# An antibody Fv against a Rubellimicrobium DUF6455 protein

## The starting interface

The starting design is an antibody Fv modelled against a DUF6455 domain-containing protein from Rubellimicrobium, whose sequence here may be a single domain. Structures and binding outcomes alike come from prediction, and none has been measured.

Target: MTLSERLDAWRERRELRREFARVTSDEIDDYGLSYGEFRALALMPTEQLARMDEMARINGLDPARLDRDRALRIAAALTCTRCREQGRCREALDGGALAPETGFCPNVETYRMLAAE

Starting design: VH: EVQLQESGPSLVKPSQTLSLTCSVTGDSITKHRWSWIRKFPGNKLEYMGYINPRGNAYYHPSLKSRISITRDTSKNQHYLQLSSVTTEDTATYYCANIHYGYWGEGTLVTVSA VL: DIVLTQSPATLSVTPGDSVSLSCRASQSIVGTLHWYQQKSHESPRLLIKYASVRISGIPSRFSGSGSGTDFTLSINSVETEDFGMYFCQQTSSEPLTFGGGTKLEIK

Predicted complex (target, then binder):
Amino acid sequence: MTLSERLDAWRERRELRREFARVTSDEIDDYGLSYGEFRALALMPTEQLARMDEMARINGLDPARLDRDRALRIAAALTCTRCREQGRCREALDGGALAPETGFCPNVETYRMLAAE
Amino acid sequence: EVQLQESGPSLVKPSQTLSLTCSVTGDSITKHRWSWIRKFPGNKLEYMGYINPRGNAYYHPSLKSRISITRDTSKNQHYLQLSSVTTEDTATYYCANIHYGYWGEGTLVTVSA
Amino acid sequence: DIVLTQSPATLSVTPGDSVSLSCRASQSIVGTLHWYQQKSHESPRLLIKYASVRISGIPSRFSGSGSGTDFTLSINSVETEDFGMYFCQQTSSEPLTFGGGTKLEIK
């Protein structure tokens, strides 16, 4: 990987994490987040955030719709931080899973309901 | 670049088993889900089934009693077997990765006495 | 099974015309609808995935829209290389299904 390619990859990861870098102390209070929940969100791996977006896409939801409502984005991300199926999620998405194969994901019903609006 | 190529006999007699091979280059077959699709005369497409990265296969219910999808990871190939064929199984058969939109060139299989 | 109904079955147009192809699902598939082009003697080519996401390398004259049950593939200013078959496909539920196709042909 060239230096230019490494810099581009770093910038992409940074953009994905920006959504949670803007969480303020006021937003912590407004959303009722514990300090532990805030920390879990702030420390989410960039790859886990990307998998969340891919899982939404596979289930018919444009991931940008989650950005329109920060409460929804935060709720979905918290669910992913608590998910006991992270290994299964990684394996399924790496393998090119489609919607029928994603029933294990605790966010899938939410994604499909939002996509239906 | 991932490439897929179907191979196998172009003529099969009724009641026999149709056997096709999909050869994959450019990536390991254990990393992806691989599908079989066929196109009948008249341009009707049918999704037949797939094999997932763990080697488990899933089949269209109408074919479940006659179909088998397997793989050999050392050869980077996966296989379609369709038993008890009739003339209604005459079609062009494709292997594909639906997620990325990679398709083989397709192979016409004619079922005729 | 989810039935995808494509209309019209055949579109006869002159290069330069703009066209819309319809795909209607028998039940909601939200946005899990994909569009393929297949020319004579070629394999299917993925154009649009998830209703509206154009695949890299597909000309910008192709666009997709719709959600739920009604989906449209639009081609602005048809070019001679665009003639052929167009299929929709859903990935919402097993078994995965294709539409019956629309043939785009020269008038």
């Amino acid at each position: 990987m060239t230096l230019s390619e490494r810099l581009d990859a770093w910038r992409e990861r940074r953009e994905l994490r920006r959504e949670f870098a803007r969480v303020t102390s006021d937003e912590i209070d407004d959303y009722g987040l514990s300090y532990g929940e805030f920390r879990a969100l702030a420390l989410m791996p960039t790859e886990q955030l990307a998998r969340m977006d891919e899982m939404a896409r596979i289930n018919g939801l444009d991931p940008a719709r989650l950005d329109r409502d920060r409460a929804l984005r935060i709720a979905a991300a918290l669910t992913c931080t608590r998910c006991r199926e992270q290994g299964r999620c990684r394996e399924a998405l790496d393998g090119g899973a489609l919607a029928p194969e994603t029933g294990f994901c605790p966010n899938v019903e939410t994604y499909r309901m939002l996509a239906a609006e | 670049e991932v490439q897929l190529q179907e191979s196998g006999p172009s003529l099969v007699k009724p009641s026999q088993t149709l056997s096709l091979t999909c050869s994959v280059t450019g990536d390991s077959i254990t990393k992806h889900r691989w599908s079989w699709i066929r196109k009948f005369p008249g341009n009707k497409l049918e999704y037949m089934g797939y094999i997932n990265p763990r080697g488990n296969a899933y089949y269209h219910p109408s074919l479940k009693s006659r179909i088998s999808i397997t793989r050999d990871t050392s050869k980077n190939q996966h296989y379609l077997q369709l038993s008890s064929v009739t003339t209604e199984d005459t079609a062009t058969y494709y292997c594909a990765n639906i997620h990325y939109g990679y398709w083989g060139e397709g192979t016409l299989v004619t079922v005729s006495a | 099974d989810i039935v995808l109904t494509q209309s019209p079955a055949t579109l006869s147009v002159t290069p330069g015309d703009s066209v819309s192809l319809s795909c209607r699902a028998s039940q909601s598939i939200v946005g899990t609808l994909h569009w393929y082009q297949q020319k004579s003697h070629e394999s299917p080519r993925l154009l649009i995935k998830y209703a509206s996401v154009r695949i890299s390398g597909i000309p910008s004259r192709f666009s997709g829209s719709g959600s739920g049950t009604d989906f449209t593939l639009s081609i602005n200013s048809v070019e001679t290389e665009d003639f052929g078959m167009y299929f929709c496909q859903q990935t919402s539920s097993e078994p995965l299904t294709f539409g019956g196709g629309t043939k785009l042909e020269i008038k």

Numbering is sequential along each chain. Binder residues carry VH or VL, and all others are the target's.

VH covers the stretch from E91 to E101, where a short loop links two helices. VH R33 makes a backbone hydrogen bond with G95, lies against L98 and forms a salt bridge with E101. VH Y50 hydrogen bonds to E101, VH R54 pairs with E91, and VH P53 and VH H99 rest on G95 and G96, respectively. VL reaches L98 and P100, the helical run from R57 to N59, and R112, A115 and A116 near the C terminus.

Each step edits the best design so far, called the parent, and is compared with it.

## CDR-H1 and the surface around G95

Step 1, VH K31R/R33Y, is predicted to stabilize the complex, and becomes the parent. VH Y33 gives up the E101 salt bridge and the L98 contact, but keeps the backbone bond with G95 and spreads over A92, G95, G96, A97 and E101. VH N97 and VH Y100 gain hydrogen bonds to the backbones of G95 and D94. A flat ring plausibly suits this patch of glycines and alanines. VH R31 only grazes D94 and G95, as the lysine did, though the two edits are not tested apart.

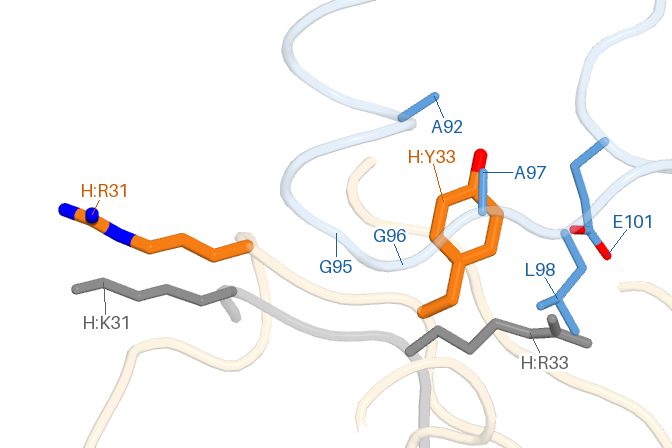
VH R33Y and VH K31R with target A92, G95, G96, A97, L98 and E101; old side chains are gray, new ones orange and target residues blue. Each close-up shows one of several predicted models, with close polar atoms joined by dashes; the text follows the consensus of the predictions, so the two can differ.

VH R31P with VL V53M, in step 2, is predicted to destabilize the complex, so the parent stays. Both positions are marginal before and after, lying near G95 and R57, respectively. However, VH N97 loses its bond to G95, and VH Y100 its packing on D94 and G96. Proline may constrain CDR-H1 in a way that disturbs CDR-H3.

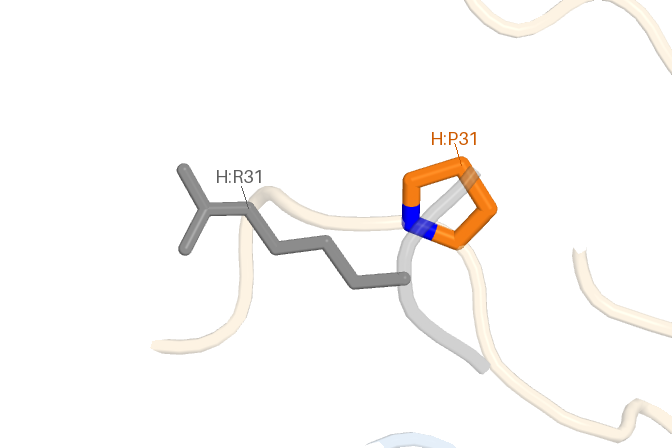
VH R31P, with no target residue near enough to be drawn.

## CDR-H3 and the VL loops

Step 3 combines VH N97E and VL Y50H, with a predicted destabilization, and neither is kept. The hydrogen bond from VH position 97 to the G95 backbone disappears, perhaps because glutamate is longer and lacks the amide donor. The smaller ring of VL H50 still meets R57 but no longer covers I58. Either loss could matter.

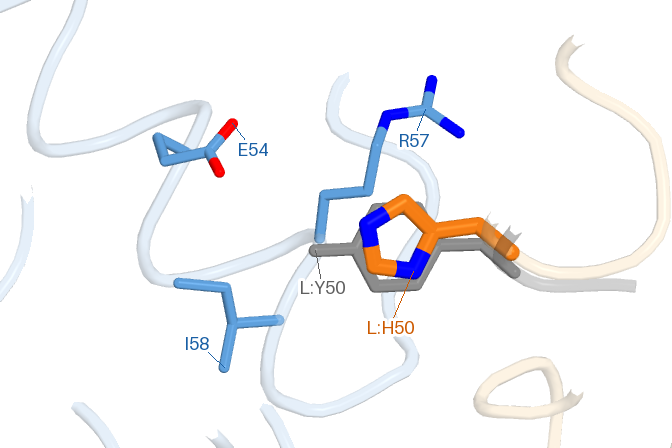
VL Y50H with target E54, R57 and I58.

In step 4, VL V30A/S92H leaves predicted stability about the same, and the parent is retained. VL A30 holds A115 but not A116, while VL H92 brushes A99 and P100 and lacks the serine's faint contact with R112. This edge appears to tolerate some change.

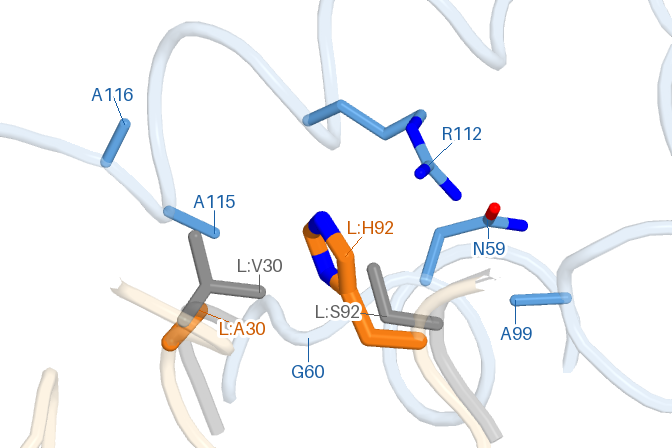
VL V30A and VL S92H with target N59, G60, A99, R112, A115 and A116.

Step 5 pairs VH H99M with VL T91V and is predicted to destabilize the complex; both edits are set aside. Methionine adds L98 to the histidine's contact with G96, whereas VL position 91 comes off L98 and only skims A99. VH P53 also leaves E91. New contacts elsewhere, including a VL Y50 hydrogen bond to E54, apparently fail to compensate.

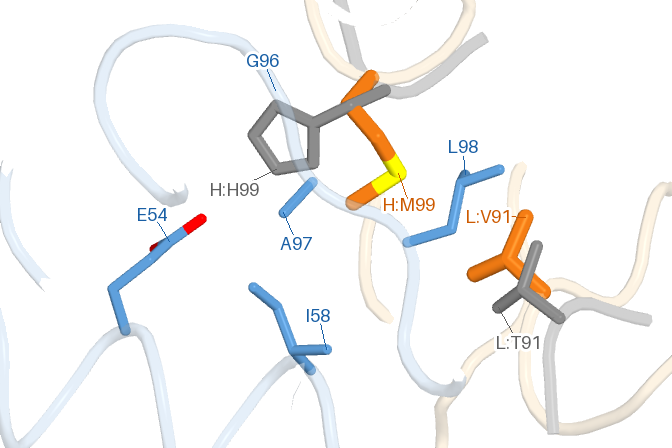
VH H99M and VL T91V with target E54, I58, G96, A97 and L98.

For step 6, VH R31T with VL G31L, the prediction is strong destabilization, and the parent stands. VH T31 remains peripheral. VL L31 presses on G60, which the glycine hardly reached, and VL V30 loses A116. A side chain here may displace CDR-L1, although the contact changes are small for so large an effect.

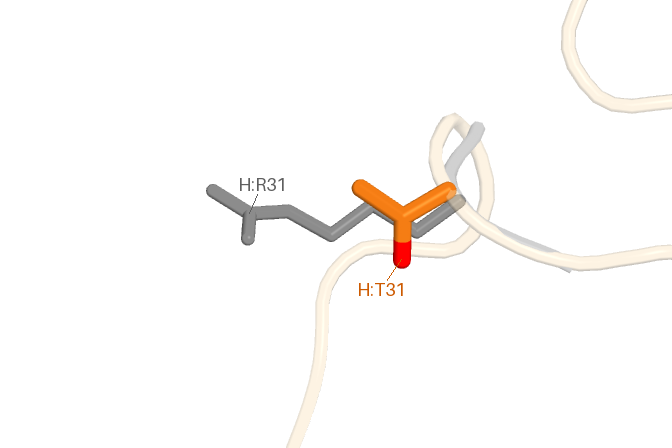
VH R31T, with no target residue within drawing range.

Step 7, VH H99N with VL T91V, is predicted to stabilize the complex, and both edits carry forward. VH N99 keeps the G96 contact, adds L98 and hydrogen bonds to the A97 backbone. VL V91 lies against L98, as the threonine did, and VH Y100 gains packing on G95. Since step 5 shares the valine, the comparison favors asparagine over methionine at VH position 99, probably because a short amide can satisfy exposed backbone. The valine's own contribution is unresolved.

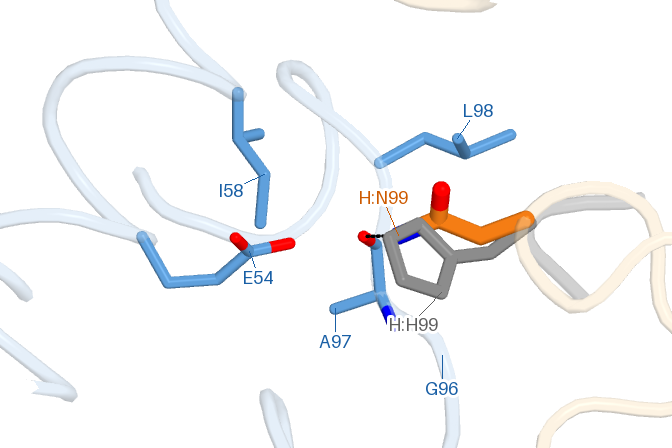
VH H99N with target E54, I58, G96, A97 and L98.

## The VH rim near E91 and D94

A large destabilization is predicted for step 8, VH H32Q/P53R, which is discarded. VH position 32 stays in faint contact with D94 and G95. VH R53 keeps the proline's packing on E91 and adds a hydrogen bond to its backbone. These contacts do not explain the result; one possibility is that proline holds CDR-H2 in a useful shape.

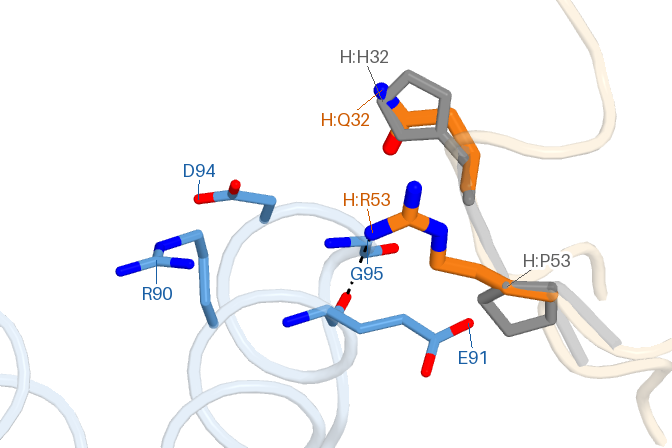
VH P53R and VH H32Q with target R90, E91, D94 and G95.

Step 9, VH R31H/H32N, is also predicted to destabilize the complex, less severely, and the parent remains. VH H31 is as marginal as the arginine, and VH N32 settles more closely on G95 than the histidine did. No lost contact accounts for the outcome.

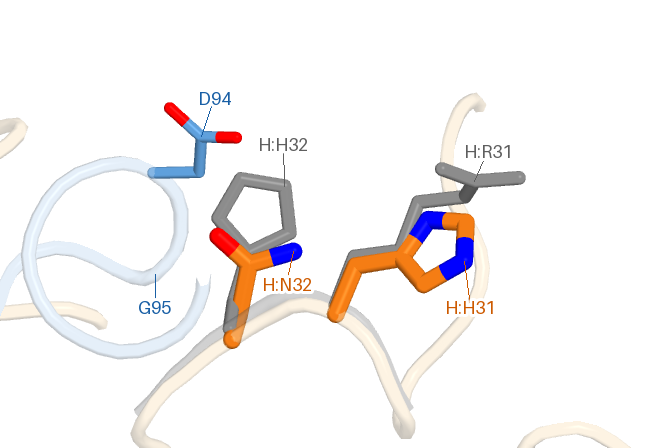
VH H32N and VH R31H with target D94 and G95.

## CDR-H3, CDR-L1 and CDR-L3

In step 10, VH N97T with VL G31H is predicted to destabilize the complex greatly, and is dropped. The complex cannot be modelled reliably, so the new contacts are unknown. The edits remove the amide that bonded to G95 and add bulk beside G60, and either could be responsible.

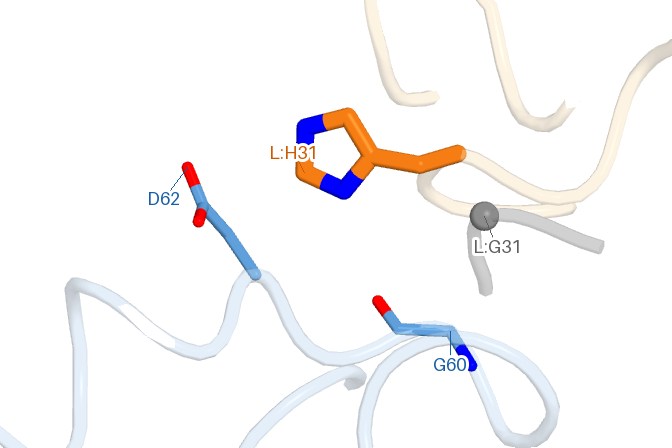
VL G31H with target G60 and D62.

VH Y100H with VL G31M, step 11, brings another large predicted destabilization and is not adopted. VH H100 keeps the backbone bond to D94 and adds one to G96, but stops packing on G95. VL M31 merely grazes G60 and D62, yet VL V30 loses A116, VL T32 loses N59 and VL S92 loses the R112 hydrogen bond it makes in this parent. Leucine, histidine and methionine at VL position 31 all accompany large setbacks, suggesting a need for glycine's small size or flexibility, though each comes with another edit.

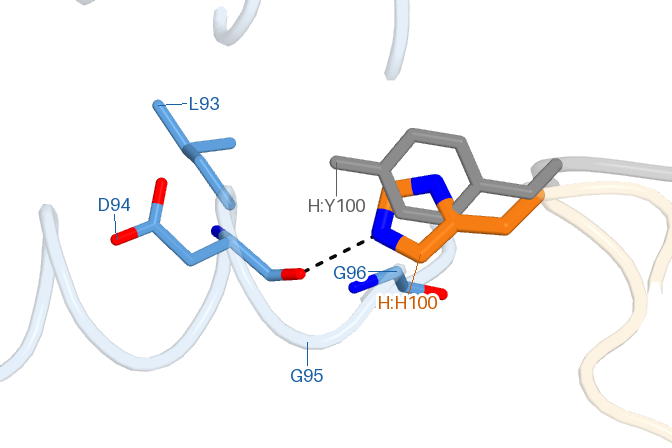
VH Y100H with target L93, D94, G95 and G96.

Step 12, VL T32N/L96I, is predicted to destabilize the complex sharply, leaving the parent in place. VL N32 trades packing on N59 for a hydrogen bond to the I58 backbone, while VL I96 stays marginal beside L98. The VL V30 contact with A116 and the VL S92 bond to R112 again vanish, suggesting that the new bond comes with a shift in how VL sits.

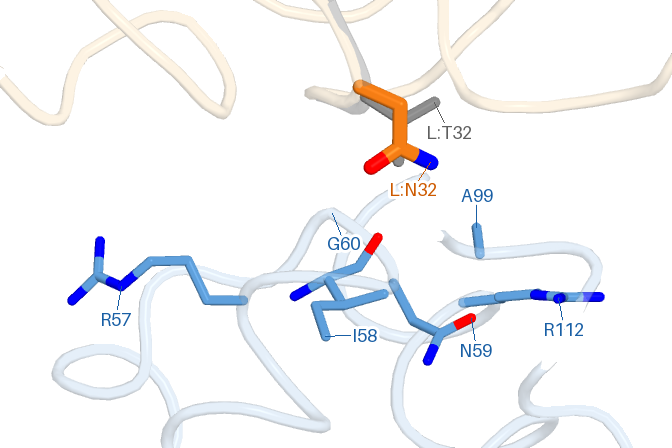
VL T32N with target R57, I58, N59, G60, A99 and R112.

## The VH side chains facing E101

Step 13 introduces VH Y33F and VL L96Y, which are predicted to destabilize the complex and are not retained. Without the hydroxyl, VH F33 keeps G95, A97 and E101 but misses A92. VL Y96 packs against L98 and P100, which leucine only brushed, and VH N99 loses its bond to A97. The added ring may crowd the loop, or the hydroxyl may help seat VH.

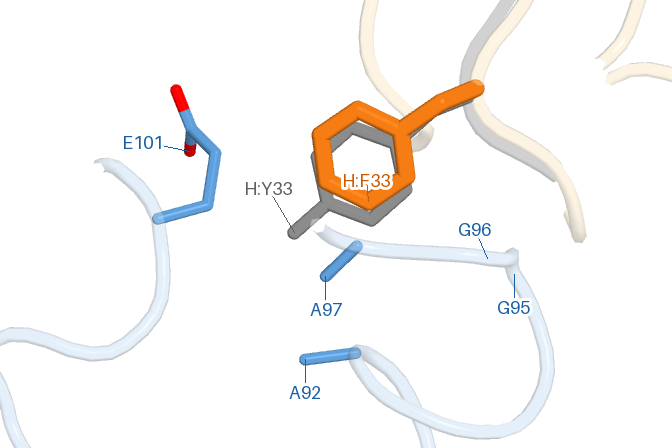
VH Y33F with target A92, G95, G96, A97 and E101.

Destabilization is likewise predicted in step 14, VH Y50W with VL S93G, so the parent is unchanged. Tryptophan reproduces the tyrosine's hydrogen bond and packing with E101, and VL position 93 stays barely within reach of P100. The contacts leave the cause open.

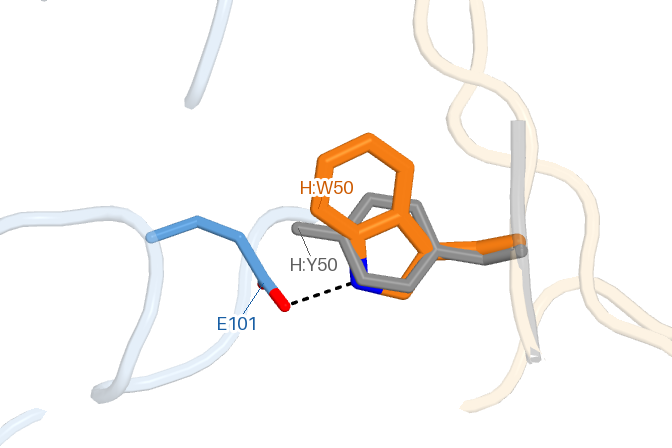
VH Y50W with target E101.

Step 15, VH Y33H/P53R, is predicted to destabilize the complex strongly and is rejected. No dependable binding pose emerges. Histidine offers a smaller, more polar ring to the patch that tyrosine covered, and arginine again replaces the proline against E91. The arginine is shared with step 8, making it a suspect without isolating it.

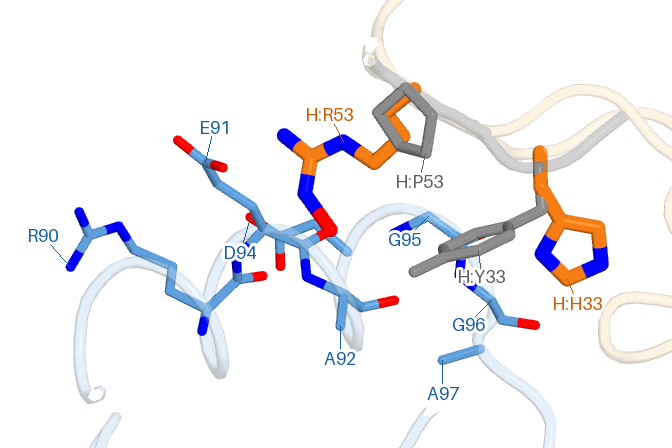
VH Y33H and VH P53R with target R90, E91, A92, D94, G95, G96 and A97.

## The assembled interface

The best design is that of step 7, carrying VH K31R/R33Y/H99N and VL T91V. Its complex is predicted to be far more stable than the starting one, with moderate confidence in the modelled interface.

Final design: VH: EVQLQESGPSLVKPSQTLSLTCSVTGDSITRHYWSWIRKFPGNKLEYMGYINPRGNAYYHPSLKSRISITRDTSKNQHYLQLSSVTTEDTATYYCANINYGYWGEGTLVTVSA VL: DIVLTQSPATLSVTPGDSVSLSCRASQSIVGTLHWYQQKSHESPRLLIKYASVRISGIPSRFSGSGSGTDFTLSINSVETEDFGMYFCQQVSSEPLTFGGGTKLEIK

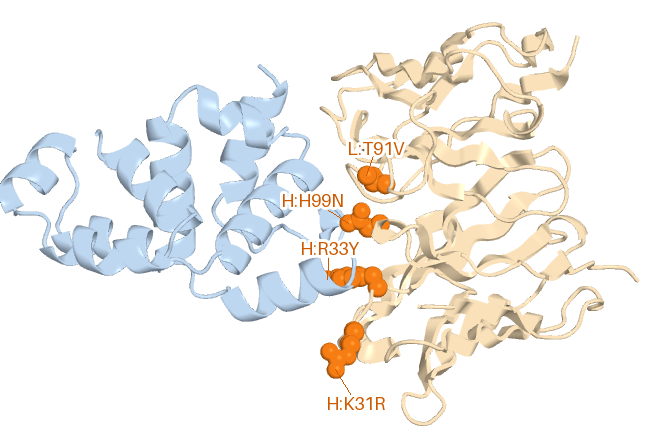
The whole final complex, with the target pale blue, the binder pale orange and side chains that differ from the start as orange spheres.

## What the target asks of a binder

The predictions favor a binder that covers D94 through L98 with flat rings and short polar side chains. Tyrosine at VH position 33 lies over the small residues, while VH Y100, VH N97 and VH N99 bond to the backbone of D94, G95 and A97, respectively. VH I98 and VL V91 give L98 nonpolar neighbors. On the acidic flanks, VH R54 pairs with E91 and VH Y50 bonds to E101, whose original salt bridge appears dispensable.

On the VL side, the models favor VL Y50 across E54, R57 and I58, VL T32 against N59, and glycine at VL position 31. VL positions 30 and 92 seem more permissive.

The predictions argue against bulk at VL position 31, arginine in place of VH P53, methionine at VH position 99 and loss of the VH N97 amide. Because the edits come in pairs, most of these preferences remain inferences. Extra contacts alone are a poor guide, since several designs gain packing or a hydrogen bond and are still predicted to be less stable.